Client: The target is the bacterial ribonuclease VapC.

Target sequence: MIVLDTNIVSEVMRPQPSASVLAWLNQQINHHLFITSVSIAEIGYGLRVLADGQRRKLLQSRFEQFIAQGFEYRILSFDNASARVYADIMGHRKEMGCPMSFPDAQIAAITRTHNSKLATRNIKDFQFCGLDLTNPFG

Starting minibinder: SLEELIKSYGFFFYAAVNFAFDYKKAEYLESENGTEDEEDELKIYKEEFERVKKAYEEAKAAQ

This is the structural model for those sequences.
């Protein structure tokens, strides 16, 4: 079970996505790949703030199709259990002098709650969270 | 070949092709229905997309 960080999901959506990231994703067993509702919110916001026009409209629609086709039953929520794990992660990171952004701490908490690996480009941003980390970018 | 790439990359390659098509379509629509060159490029890209989609669906059905 591998949770994809926001930047791994959004890489697929770029005009020229990394071939190595696409290869890495397709080497995984699809039903082992998960995303979080936090990443949906981050990407959805990024699309919503694009200039009003055809590009925004098409990308918003395609994003909904992409999530539905690829991750329909594999979207993990920031729920009551994750919220308690979040408090522990944020507290520990503060003690270590390494504070986290709220979205990153939420993603880390969801991932740890489900005993999953996290795929991220930003390995250092997720240190000391009790996570097994991998970087599909290399 | 493209078919070999689809078999190698699967769903995420198909998804990336979908997004690439949308970027080209947006360019065409925002350029007031585009120049003749942009319209021709979009048509070529649409044909590639349909071929990729068909190959993906066949590969998925064979699993």
């Amino acid at each position: 079970m591998i949770v994809l960080d926001t930047n791994i999901v959004s890489e697929v959506m770029r005009p020229q996505p990394s071939a190595s990231v696409l290869a890495w994703l397709n080497q995984q067993i699809n039903h082992h790949l998960f995303i979080t509702s936090v990443s949906i919110a981050e990407i959805g916001y990024g699309l919503r703030v694009l200039a009003d026009g055809q590009r925004r409209k098409l990308l918003q629609s395609r994003f909904e199709q992409f999530i539905a086709q690829g991750f329909e039953y594999r979207i993990l929520s920031f729920d009551n259990a994750s919220a308690r794990v979040y408090a522990d992660i944020m507290g520990h990171r503060k003690e270590m002098g390494c504070p986290m952004s709220f979205p990153d701490a939420q993603i880390a908490a969801i991932t740890r709650t489900h005993n999953s690996k996290l795929a991220t480009r930003n390995i250092k941003d997720f240190q000391f969270c009790g996570l097994d980390l991998t970087n599909p970018f290399g | 070949s493209l078919e070999e790439l689809i078999k190698s990359y699967g769903f995420f390659f198909y998804a990336a092709v979908n997004f690439a098509f949308d970027y080209k379509k947006a360019e065409y629509l925002e350029s007031e229905n585009g120049t003749e060159d942009e319209e021709d490029e979009l048509k070529i890209y649409k044909e590639e997309f349909e071929r990729v989609k068909k190959a993906y669906e066949e590969a998925k059905a064979a699993q």

Consultant: Every structure and binding outcome here is computed, not measured.

Client: Judge the mutant with Leu5 to Glu, Ala55 to Glu and Glu58 to Ala: does binding drop?

Consultant: No, predicted binding climbs, making this the running best. None of these positions steadily touches the target, before or after. Binder Asn18 gains a hydrogen bond to target Arg62, so the benefit may be indirect, and no single swap can be credited.

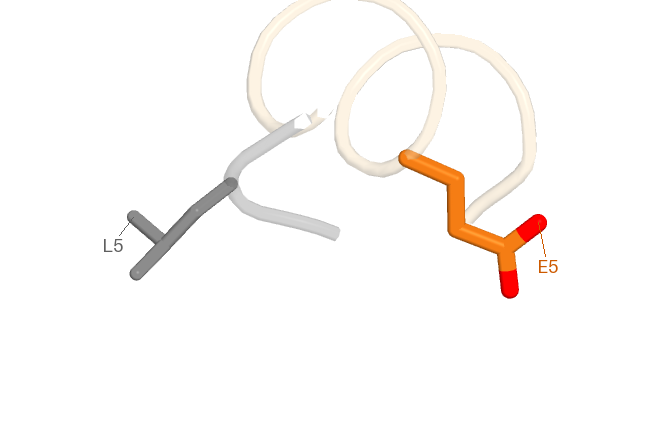
Leu5 to Glu, with the old side chain gray and the new orange; target residues, blue in other close-ups, are too distant to appear. These views use one predicted model apiece and draw its polar contacts as dashes; the text follows the consensus of the predictions, so the two can differ.

Client: Could Asn18 to Met, Asp22 to Glu and Tyr23 to Lys boost binding?

Consultant: No, predicted binding falls sharply, with no reliable docking. In the running best, Asn18 and Asp22 hold target Arg62 through a hydrogen bond and a salt bridge, while binder Tyr23 hydrogen-bonds to the backbone of target Met13. Disturbing these together probably costs too much.

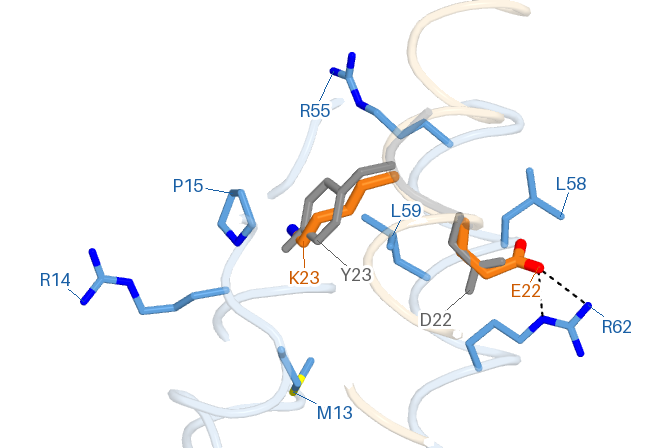
Tyr23 to Lys and Asp22 to Glu, near target Met13, Pro15, Leu58 and Arg62.

Client: Should Phe19 to Tyr be avoided?

Consultant: Yes, modelled binding drops steeply, and the binder's placement becomes uncertain. Its Phe19 nestles among target Met13, Leu59, Arg62 and Phe66. Tyrosine adds only a hydroxyl, which suggests that this largely greasy pocket tolerates a polar group poorly.

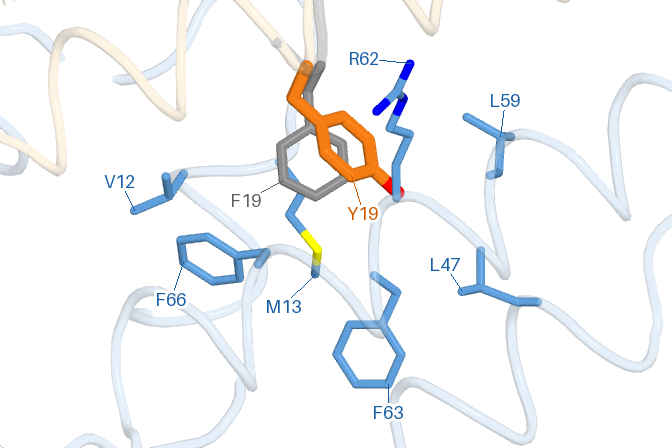
Phe19 to Tyr, among target Met13, Leu59, Arg62 and Phe66.

Client: Would Lys7 to His, Phe19 to Arg and Asp22 to Phe make binding worse or better?

Consultant: Far worse, with no dependable complex predicted. Binder Lys7 only grazes the target, so the likelier causes are a charge entering the pocket at position 19 and the loss of the salt bridge to target Arg62.

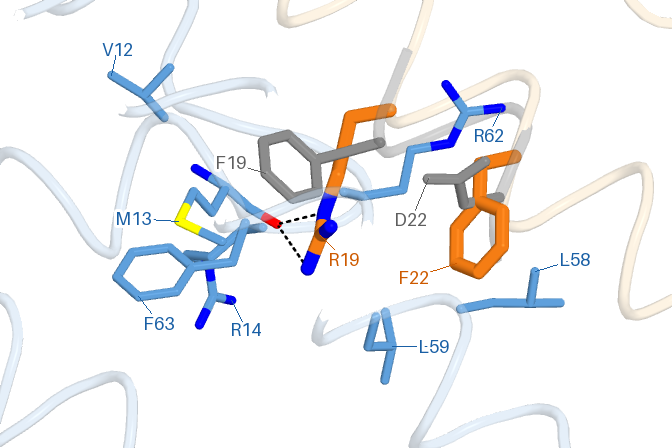
Phe19 to Arg and Asp22 to Phe, near target Met13, Leu58, Leu59 and Arg62.

Client: Judge Lys25 to Leu: does binding drop?

Consultant: No, predicted binding holds about steady, and the running best keeps Lys25. Either side chain rests against target Leu58, so this contact seems to depend on hydrocarbon more than charge.

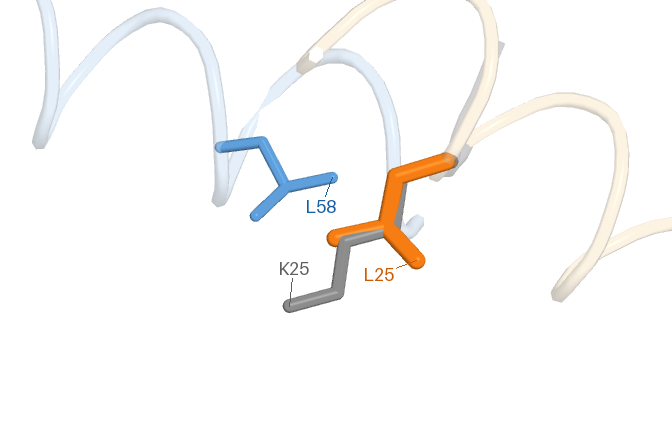
Lys25 to Leu, beside target Leu58.

Client: Could Phe12 to Val, Phe13 to Leu and Phe19 to Leu strengthen binding?

Consultant: No, expect far weaker binding, with no trustworthy fit. Binder Phe12 lies against target Leu25, Asn26, Leu33, Phe66 and Phe71, while binder Phe13 just brushes the target. Smaller side chains at 12 and 19 probably leave two hydrophobic sites underfilled.

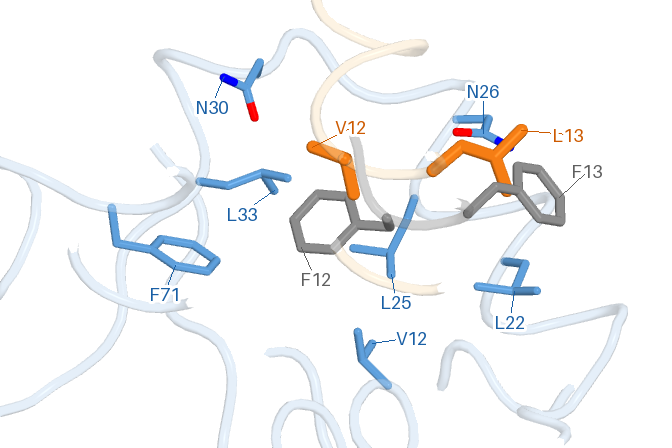
Phe12 to Val and Phe13 to Leu, near target Leu25, Asn26, Leu33 and Phe71.

Client: Should Phe12 to Leu alone be avoided?

Consultant: Yes, computed binding plunges, and again no convincing complex emerges. Leucine is still hydrophobic, so the ring's size and flat face probably matter for spanning the patch around target Leu25, Leu33 and Phe71.

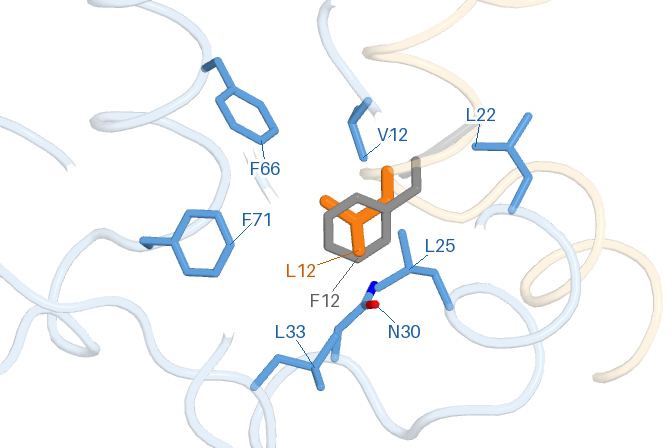
Phe12 to Leu, among target Leu25, Leu33, Phe66 and Phe71.

Client: Hypothetically, would Glu30 to Gln make binding worse or better?

Consultant: Worse, in the prediction. Binder Glu30 hydrogen-bonds to the backbone of target Gln54 and Arg55, at the start of a helix, where exposed amides generally welcome a negative charge. Neutral glutamine makes no lasting contact, and binder Asp22 and Ala26 lose touch with target Leu58 and Gln54, respectively.

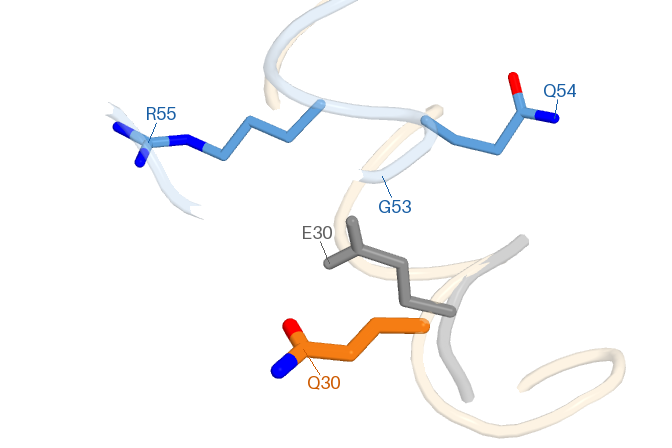
Glu30 to Gln, beside target Gly53, Gln54 and Arg55.

Client: Judge the Glu41 to Lys mutant: does binding drop?

Consultant: No, predicted binding climbs greatly, and this becomes the running best. Neither residue steadily touches the target, so direct contact doesn't explain it. Elsewhere, binder Tyr9 gains a backbone hydrogen bond to target Asn26, binder Arg51 bonds to the backbone of target Pro15, and binder Tyr56 meets target Leu22. A few contacts go, including binder Asn18's hydrogen bond to target Arg62. The charge reversal may shift how the binder's helices settle.

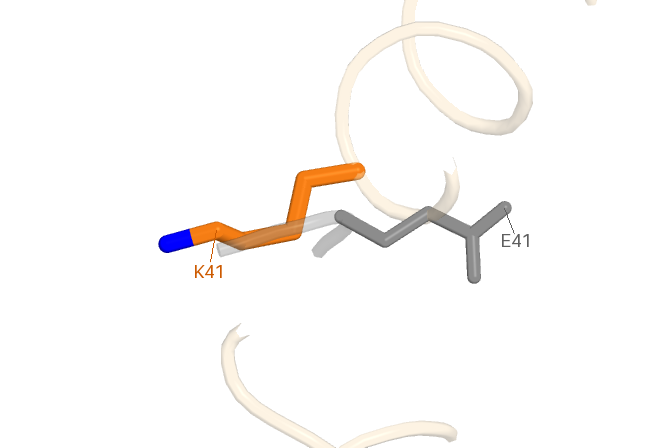
Glu41 to Lys, with no target residue near enough to draw.

Client: Could Glu55 to Asp boost binding?

Consultant: No, modelled binding stays about level, so Glu55 remains. It skims target Pro17 and Ala19, and the shorter aspartate skims only Ala19. Little seems to depend on reach at this edge.

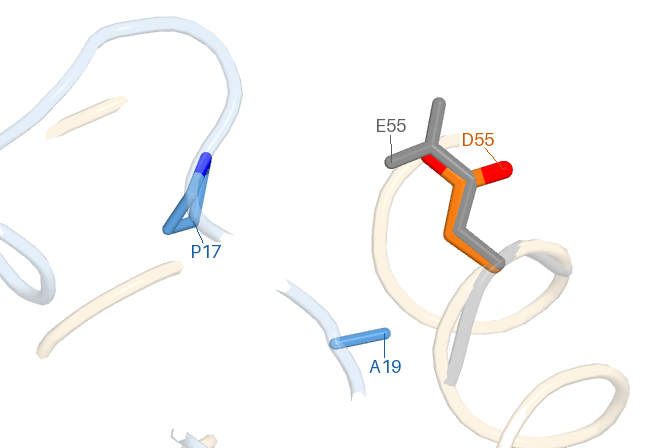
Glu55 to Asp, near target Pro17 and Ala19.

Client: Should Phe13 to Arg be avoided?

Consultant: Yes, predicted binding drops heavily. Both side chains touch the target only lightly, but binder Tyr56 loses its packing against target Leu22 and Ala23 and its hydrogen bond to target Asn26. Binder Phe13 may therefore be propping that tyrosine in place.

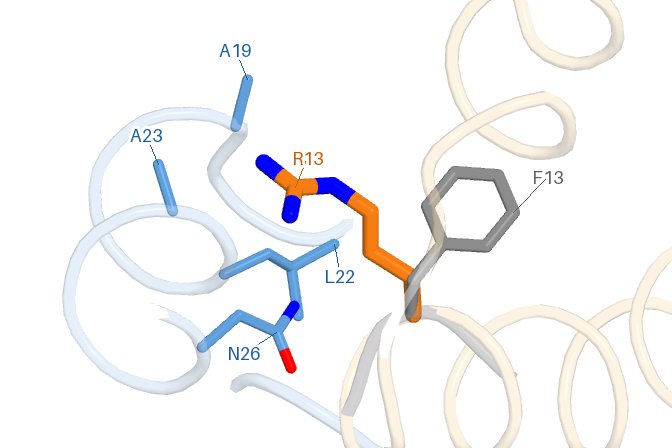
Phe13 to Arg, near target Ala19, Leu22, Ala23 and Asn26.

Client: Would Asn18 to Tyr, Phe19 to Pro and Ala26 to Tyr be worse or better?

Consultant: Far worse, with no credible docking predicted. Proline removes the pocket-filling ring and probably distorts the binder's second helix. The tyrosines may also crowd target Arg62, Gln54 and Arg55, though these effects can't be separated.

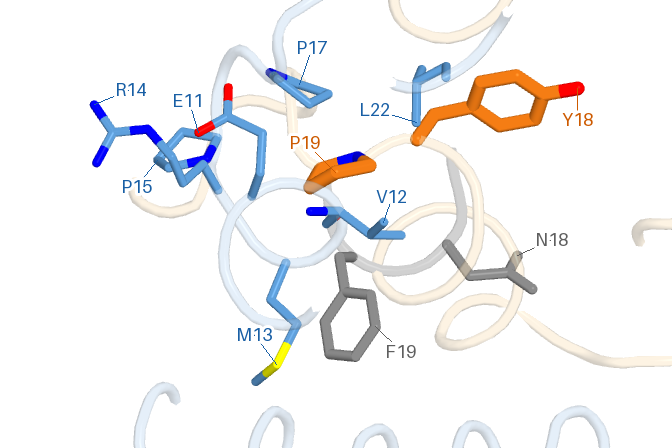
Phe19 to Pro and Asn18 to Tyr, overlaid on the earlier complex near target Val12, Met13 and Pro15.

Client: Judge Phe12 to Trp, Glu30 to Ile and Glu55 to Leu: does binding drop?

Consultant: Yes, computed binding drops. Binder Trp12 keeps the hydrophobic contacts and adds a hydrogen bond to target Asn30, while position 55 stays peripheral. Isoleucine loses binder Glu30's hold on target Gln54, a plausible cause given the earlier glutamine mutant.

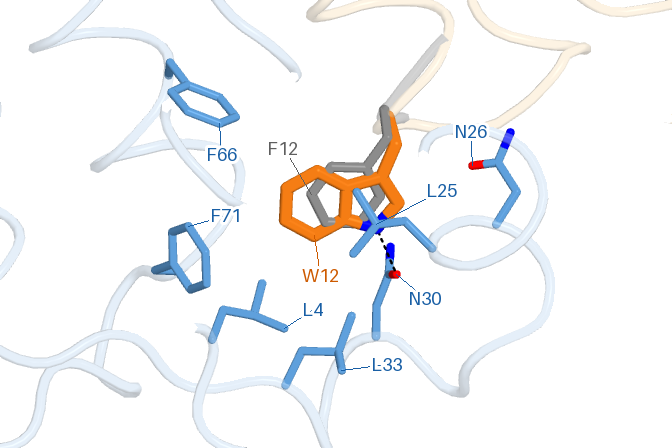
Phe12 to Trp, among target Leu25, Asn30, Leu33, Phe66 and Phe71.

Client: Could Phe11 to Leu, Phe12 to Leu and Ala15 to Ser improve binding?

Consultant: No, predicted binding weakens. Binder position 11 lets go of target Phe66, Gln69 and Gly70, and position 12 loses target Leu33 and Asn26. Serine, like alanine, meets target Phe66. Leucine at 12 does permit docking here, perhaps because this running best is more forgiving.

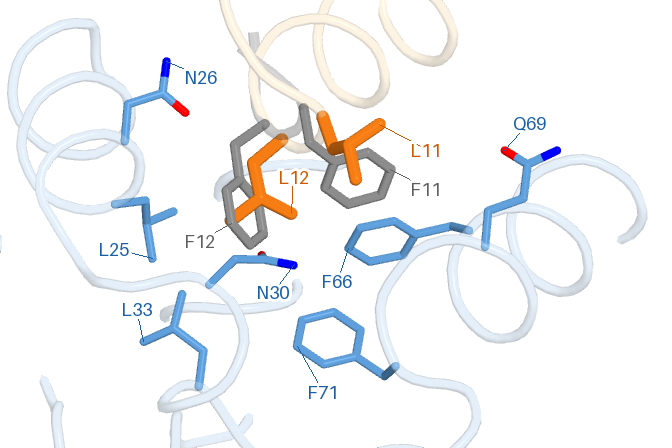
Phe12 to Leu and Phe11 to Leu, near target Leu25, Phe66, Gln69 and Phe71.

Client: Should Val52 to Ile be avoided?

Consultant: Not necessarily; it's predicted to be about neutral, and Val52 stays. Both residues merely brush target Leu22, so the extra carbon apparently adds little.

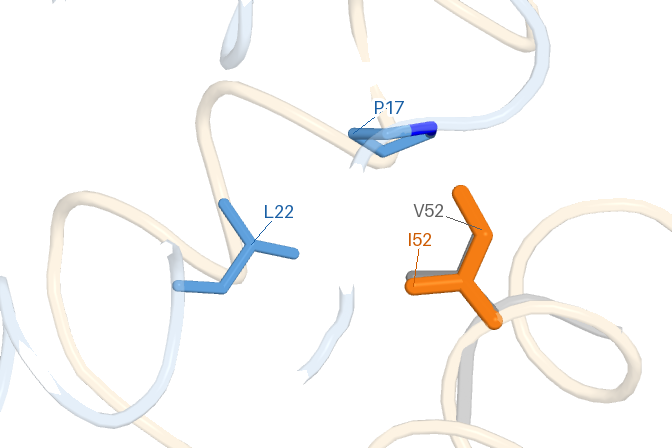
Val52 to Ile, near target Pro17 and Leu22.

Client: Would Ala16 to Glu, Lys25 to Gly and Gln63 to Arg make binding worse or better?

Consultant: Far worse, as modelled. Glutamate brings charge against nonpolar target Pro17 and Leu22, glycine gives up target Leu58 and may loosen the helix, and arginine loses the hydrogen bond to target Gln27. Backbone hydrogen bonds from binder Tyr9 and Phe12 to target Asn26 also disappear. Any of the swaps could contribute.

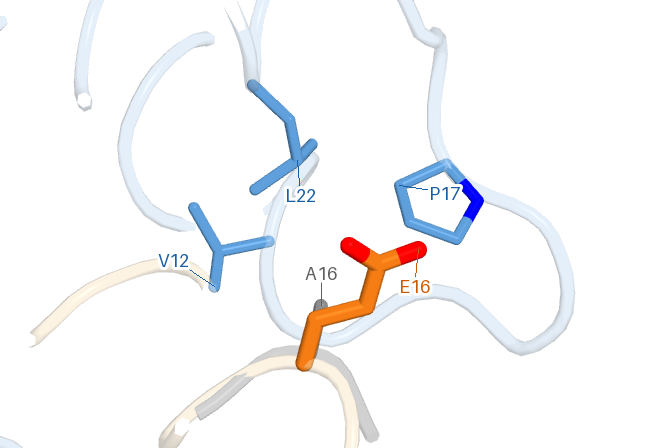
Ala16 to Glu, near target Val12, Pro17 and Leu22.

Client: Which design comes out best?

Consultant: The one carrying Leu5 to Glu, Glu41 to Lys, Ala55 to Glu and Glu58 to Ala, predicted to bind far better than the start.

Its sequence: SLEEEIKSYGFFFYAAVNFAFDYKKAEYLESENGTEDEEDKLKIYKEEFERVKKEYEAAKAAQ

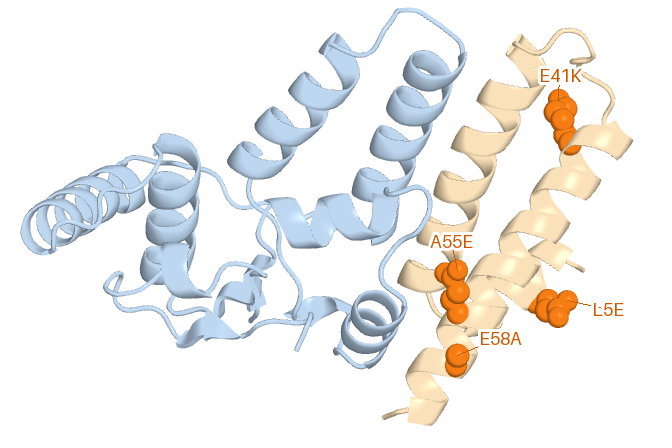
The final complex, with the target pale blue, the binder pale orange and changed side chains as orange spheres.

Client: What does this target want from a binder?

Consultant: The predictions favor a helix with aromatic rings at 11, 12 and 19 around target Phe66, particularly phenylalanine at 19, with small alanines at 15 and 16 between them. Polar contacts extend this core: binder Asp22 pairs with target Arg62, while binder Tyr23 and Glu30 hydrogen-bond to the target's backbone. Of those three, only Glu30 is tested alone.

They also favor binder Phe13 and Lys41, apparently for indirect reasons, and tolerate modest changes at 25, 52 and 55. They argue against shrinking the core rings, putting polarity at 19, removing the acid at 30, and adding charge at 13 or, less certainly, 16.